Nanobody variants against a DUF4939 domain-containing protein

The target, a DUF4939 domain-containing protein from Colubroidea (possibly one domain of it): MDQLRADNAQLSQQVALLTAQVAQMQAACPHHKCPVAVPDKFDGSLAQFPAFFGQCHLYMSLWPVDFPTDQDKVGFLISLLSGSAARWATPLLTQPNQVLDNYGEFCCQFRAMFEDPV

The starting binder, a 126-residue nanobody: AVQLQASGGGFVQPGGSLRLSCAASGFPISHFNMGWFRQAPGKEREFVSAILILDDSTYYADSVKGRFTISRDNSKNTVYLQMNSLRAEDTATYYCARLRNSVNLGDVTPSDVDVWGQGTQVTVSS

In silico complex, binder last:
Amino acid sequence: MDQLRADNAQLSQQVALLTAQVAQMQAACPHHKCPVAVPDKFDGSLAQFPAFFGQCHLYMSLWPVDFPTDQDKVGFLISLLSGSAARWATPLLTQPNQVLDNYGEFCCQFRAMFEDPV
Amino acid sequence: AVQLQASGGGFVQPGGSLRLSCAASGFPISHFNMGWFRQAPGKEREFVSAILILDDSTYYADSVKGRFTISRDNSKNTVYLQMNSLRAEDTATYYCARLRNSVNLGDVTPSDVDVWGQGTQVTVSS
Repeated sequence: MDQLRADNAQLSQQVALLTAQVAQMQAACPHHKCPVAVPDKFDGSLAQFPAFFGQCHLYMSLWPVDFPTDQDKVGFLISLLSGSAARWATPLLTQPNQVLDNYGEFCCQFRAMFEDPV
Repeated sequence: AVQLQASGGGFVQPGGSLRLSCAASGFPISHFNMGWFRQAPGKEREFVSAILILDDSTYYADSVKGRFTISRDNSKNTVYLQMNSLRAEDTATYYCARLRNSVNLGDVTPSDVDVWGQGTQVTVSS
């Protein structure tokens, strides 16, 4: 019991220190001028899909104020498409639909098209 | 705050040229469809041109096709409208617009606009 409480106190102190360090780093790097790279463009390669999708979510989690609505999130992902991924998305942009207004639904269709089934 | 600031309007002779600029702040223009509308006195706002997210595909109202060119520079967060061979009927207040993600390009209307910019006046007169 006492060793477990001491371990929890140490971990809590480490979490607090890391949280403060993250906040310091965020304050020192303006959102739009930070050298953290925007994810590379995605050409529809099934092999690259997990890396691309993960990088997009990481990027948005670092600057949540830049992605206030589902339209902002969807527009960001679409802006990074090339090749066969861009050709897949083009009809979505040119027709009235609700897919582009719902990030969850867009991601569902995006994964269905490009995520490796295995 | 999301803002669109159009500039570059003025007086021009028929057959002349003007280039409008639309500086955006508060969002990256590369993530949205962008466009231009215009409003002549006593008329409703009408679609002029659009540029889409993916491949910068461009679309024009029939009345300006072949004379106007929309473009953008994502590094400057700015949309442009190059207006050539201007006519008296092009006289209007021109508005930069951020469009909804889906747009019916066969019938673009003001209801497709998510964010309006302030207008800039273009006057074509002898």

The site is mostly helical, with adjoining loops. At the start, the binder's CDR1 lies against target Asp72, Gly75 and Phe76, CDR2 covers a largely hydrophobic patch around target Ile78, Ala86 and Leu93, and CDR3 reaches target Gln71, Thr94, Pro96 and Leu100. Numbering runs sequentially along each chain, not by an antibody scheme, and residues belong to the binder unless marked as the target's. All structures and binding effects here are computed predictions, not experimental findings.

1. Would you expect Phe32→Thr + Asn33→Phe + Tyr59→Arg to destabilise the complex? Yes, it is predicted to be far less stable than with the starting design, which remains the baseline. Phe32 in CDR1 rests against target Asp72, while Asn33 and Tyr59 only graze target Leu93 and Thr94. The variant cannot be placed reliably, so loss of the ring at 32 is only one possible cause.

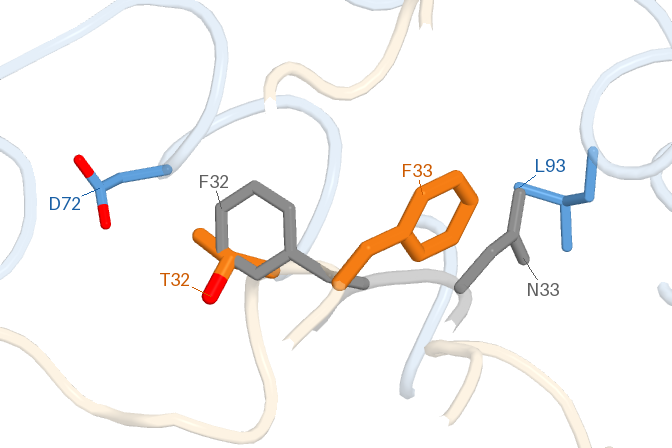
Phe32→Thr and Asn33→Phe with target Asp72 and Leu93, showing old side chains in gray, new ones in orange and target residues in blue. Here and below, any dashes link polar atoms that lie close in one sampled model; some don't hold up in repeat predictions, and the text doesn't count them.

2. How does predicted affinity change with His31→Lys + Leu52→His + Leu105→His? It falls steeply. In the baseline, His31 lies on target Gly75 and Phe76, and Leu105 meets target Thr94, which Leu52 also brushes. No dependable complex emerges, perhaps because a flexible, charged lysine replaces a flat ring while both leucines turn polar.

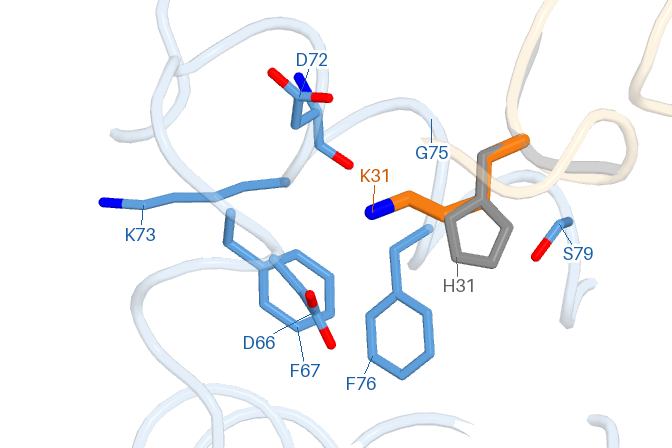
His31→Lys laid onto the baseline pose, with target residues including Asp72, Gly75 and Phe76.

3. Does Ser102→Gln + Asn104→Ile favour binding or disfavour it? The prediction is that it strongly disfavours it. In CDR3, Ser102 sits lightly against target Leu93, Gln95 and their neighbours, and Asn104 leans on target Pro96. Glutamine may need more room than serine, but the variant's position is too uncertain to tell.

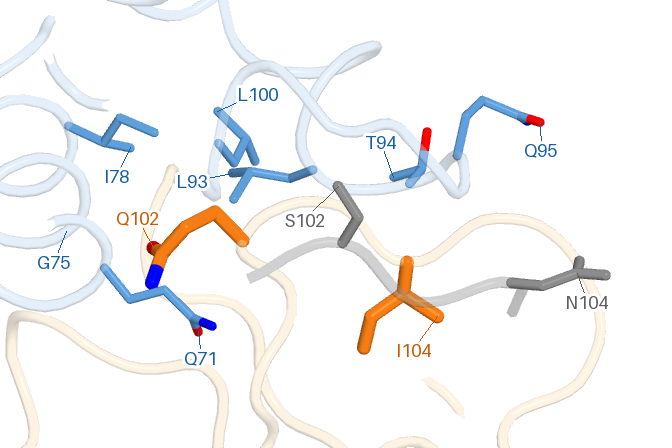
Ser102→Gln and Asn104→Ile laid onto the baseline pose, with target residues including Leu93, Gln95 and Leu100.

4. Can you tell whether Phe32→Leu + Asn33→Asp + Tyr59→Val improves or worsens binding? It greatly worsens predicted binding, leaving no trustworthy arrangement. As in round 1, the ring against target Asp72 goes, and this time a charge replaces the asparagine near hydrophobic target Leu93. Either could hurt, as could losing Tyr59.

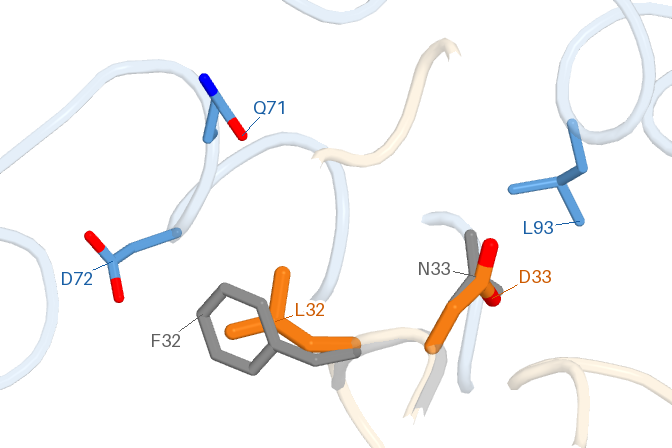
Phe32→Leu and Asn33→Asp laid onto the baseline pose, with target Gln71, Asp72 and Leu93.

5. Assuming the Phe32→Tyr variant were built, would it beat the baseline? Most likely yes, according to the prediction. Tyrosine keeps the packing against target Asp72 and adds a hydrogen bond to it, a natural pairing of hydroxyl and carboxylate that probably explains the gain. Elsewhere, Ser102 gains a hydrogen bond to target Asp101, and Asn101 loses its packing against target Gln71. This variant becomes the baseline.

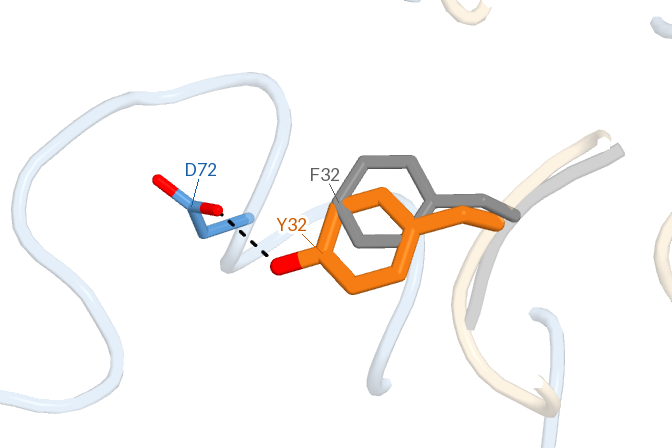
Phe32→Tyr with target Asp72.

6. Would you expect Tyr32→Leu + Ile53→Val + Ser102→Arg to destabilise the complex? Yes, severely in the model, which finds no convincing fit. Leucine cannot supply Tyr32's hydrogen bond, and valine shortens a CDR2 side chain that meets target Ile78, Ser79 and Leu93. Arginine could in principle pair with target Asp101, but may be too bulky for serine's place.

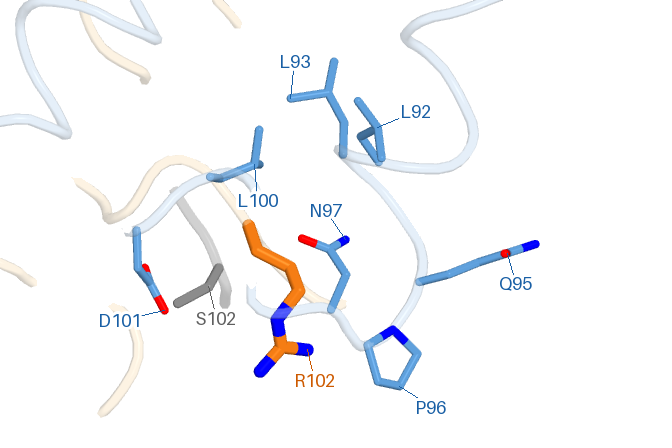
Ser102→Arg with target residues including Leu93, Gln95 and Asp101.

7. What happens to predicted affinity with Gly26→His + His31→Ser + Arg100→Gln? It drops sharply, and the binder's placement becomes uncertain. In the baseline, Gly26 makes no lasting contact and Arg100 only skims target Gln71. That makes removal of His31's ring from target Gly75 and Phe76 the likeliest cause, though this round does not isolate it.

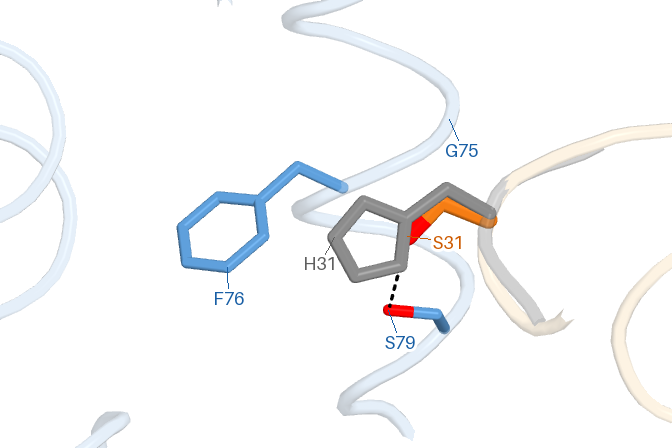
His31→Ser with target Gly75, Phe76 and Ser79.

8. Does Asp55→Ala favour binding or disfavour it? It is predicted to disfavour it. Asp55 in CDR2 has only a glancing contact with target Thr90, and alanine has no steady one. Neighbouring Leu54 also loses contact with target Leu81, so the aspartate may help hold the loop in shape.

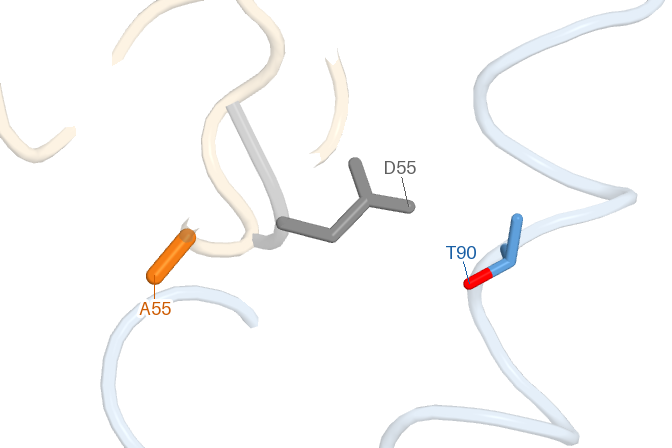
Asp55→Ala with target Thr90.

9. Can you tell whether His31→Ile improves or worsens binding? It worsens modelled binding by a wide margin. This substitution alone takes the binder from resting on target Gly75 and Phe76 to having no reliable placement. A branched aliphatic side chain seems a poor stand-in for the flat, polar ring.

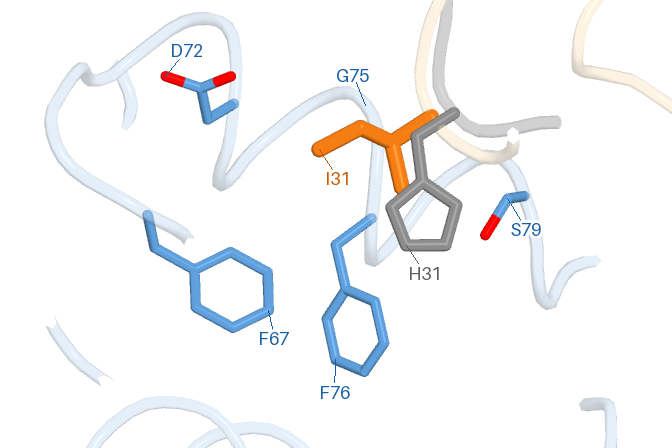
His31→Ile with target residues including Asp72, Gly75 and Phe76.

10. If Ser30→Tyr + Arg98→Tyr were built, would it outdo the baseline? Probably not; it is predicted to fall far short, with no clear bound structure. Ser30 and Arg98 only just reach target Ser79 and Asp72, respectively, so direct contacts explain little. Added bulk, or the loss of positive charge near that aspartate, may be responsible.

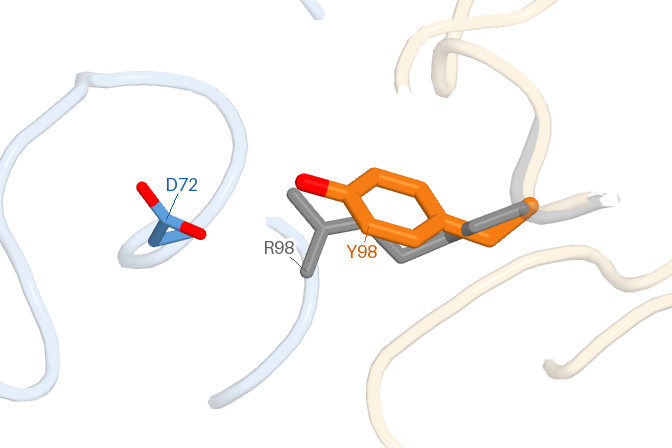
Arg98→Tyr laid onto the baseline pose, with target Asp72.

11. Would you expect Phe27→Leu + Tyr32→Phe + Asn104→Ile to destabilise the complex? Yes, the computed loss is large, and the variant has no dependable position. Phenylalanine gives up the hydrogen bond to target Asp72, and isoleucine replaces the asparagine against target Pro96. Since the starting design docks with Phe32, the other substitutions probably contribute, although Phe27 has no steady target contact.

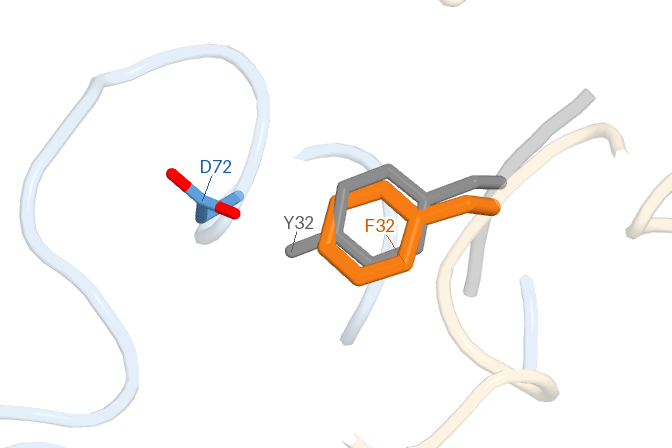
Tyr32→Phe with target Asp72.

12. How does predicted affinity respond to His31→Ile + Asn101→Leu? It falls. Ile31 keeps histidine's contacts with target Gly75 and Phe76 and adds target Asp72. In CDR3, Leu101 gives up asparagine's hydrogen bonds with target Gln71 but extends its packing from target Leu100 to target Gln71, Val74 and Gly75. The loss is smaller than with His31→Ile alone, suggesting that leucine partly compensates. The baseline stays as it is.

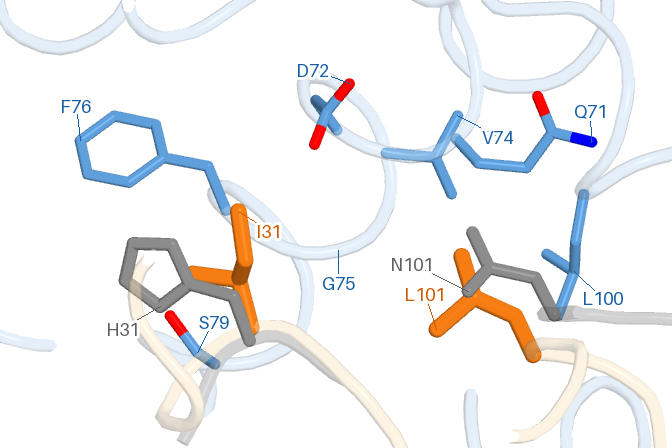
Asn101→Leu and His31→Ile with target residues including Gln71, Val74, Phe76 and Leu100.

13. Does Pro28→Arg + Ile53→Leu favour binding or disfavour it? It favours it in the model, and both substitutions join the baseline. Pro28 has no steady contact, whereas Arg28 lies against target Asp66, where opposite charges may help. Leu53 meets target Gly75 and Ile78 instead of target Ile78, Ser79 and Leu93. The binder shifts, bringing His31 against target Asp66 and Phe67 with a hydrogen bond to the former's backbone, while Leu54 and Asn101 lose some contacts. Neither substitution can be credited alone.

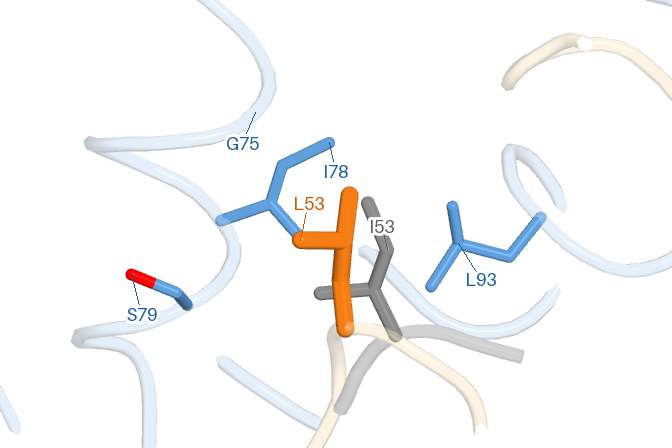
Ile53→Leu with target Gly75, Ile78, Ser79 and Leu93.

14. Can you tell whether Asn101→Leu + Leu105→Pro + Val108→Ile improves or worsens binding? It improves predicted binding, and all three are carried forward. Leu101 trades a hydrogen bond to target Gln71's backbone for packing against target Gln71 and Val74, and still touches target Leu100. Pro105 loses leucine's faint contacts, position 108 has no steady contact either way, and Leu53 leaves target Ile78. A better hydrophobic fit at 101 would agree with round 12, but is not isolated here.

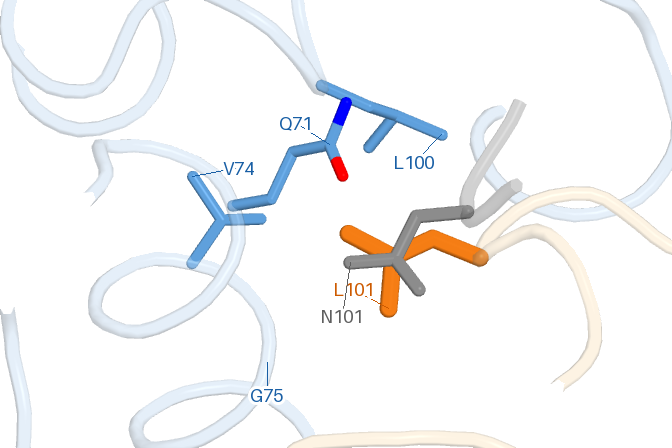
Asn101→Leu with target Gln71, Val74, Gly75 and Leu100.

15. Assuming Arg28→Asn + Leu53→Phe + Arg100→Gln were built, would it beat the baseline? Probably not; it is expected to bind far more weakly, and cannot be positioned with confidence. Asparagine removes the positive charge beside target Asp66, and phenylalanine may crowd the helix where Leu53 meets target Gly75. Arg100 has no lasting target contact to lose.

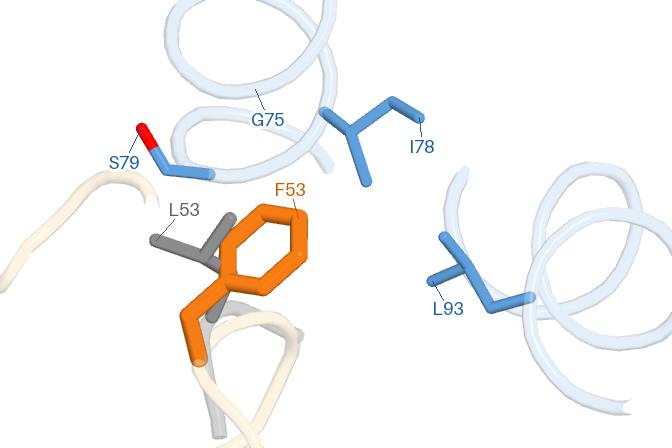
Leu53→Phe with target Gly75, Ile78, Ser79 and Leu93.

16. Would you expect Arg28→Pro + His31→Leu + Asp107→Arg to destabilise the complex? Yes, it is predicted to be much less stable, with no credible docking. Proline removes the arginine lying against target Asp66. His31 now hydrogen-bonds to target Asp72 and the backbone of target Asp66, which a leucine side chain cannot do. These losses plausibly matter more than the change at Asp107, which has no steady contact.

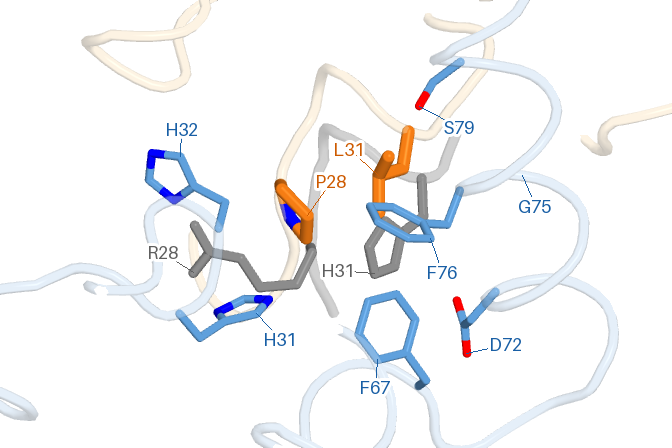
His31→Leu and Arg28→Pro with target residues including Phe67, Asp72 and Phe76.

The best design comes from round 14 and carries Pro28→Arg + Phe32→Tyr + Ile53→Leu + Asn101→Leu + Leu105→Pro + Val108→Ile. It has a confidently modelled interface and is predicted to bind far better than the start.

Its sequence: AVQLQASGGGFVQPGGSLRLSCAASGFRISHYNMGWFRQAPGKEREFVSAILLLDDSTYYADSVKGRFTISRDNSKNTVYLQMNSLRAEDTATYYCARLRLSVNPGDITPSDVDVWGQGTQVTVSS

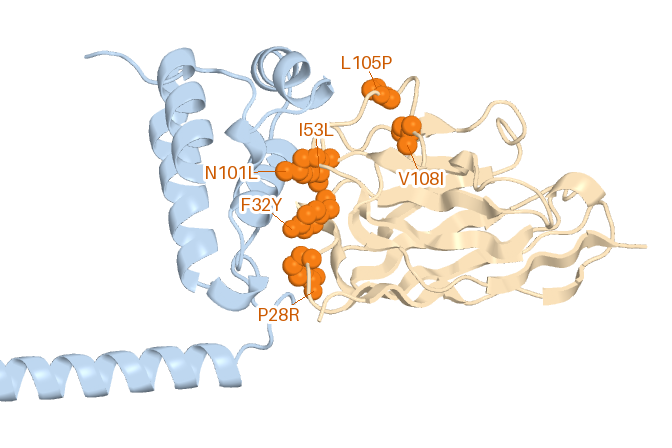
The whole final complex, with the target in pale blue, the binder in pale orange and side chains that differ from the start as orange spheres.

What does this target want from a binder? The predictions favour a polar CDR1 facing target Asp66 and Asp72, with histidine at 31, tyrosine at 32 and, less certainly, arginine at 28. Histidine and tyrosine both combine ring packing with hydrogen bonding, and single substitutions support each. Elsewhere the favoured design is more hydrophobic, with Leu53 on target Gly75, Leu54 on target Ala86 and Leu93, and Leu101 on target Gln71, Val74 and Leu100. Small Ser102 hydrogen-bonds to the backbone of target Gln95, and Val103 pairs backbone to backbone with target Leu93.

The predictions argue against replacing His31 or trimming Asp55 to alanine. Non-aromatic residues at 32, larger ones at 102 and isoleucine at 104 also look best avoided, though each appears only alongside other substitutions.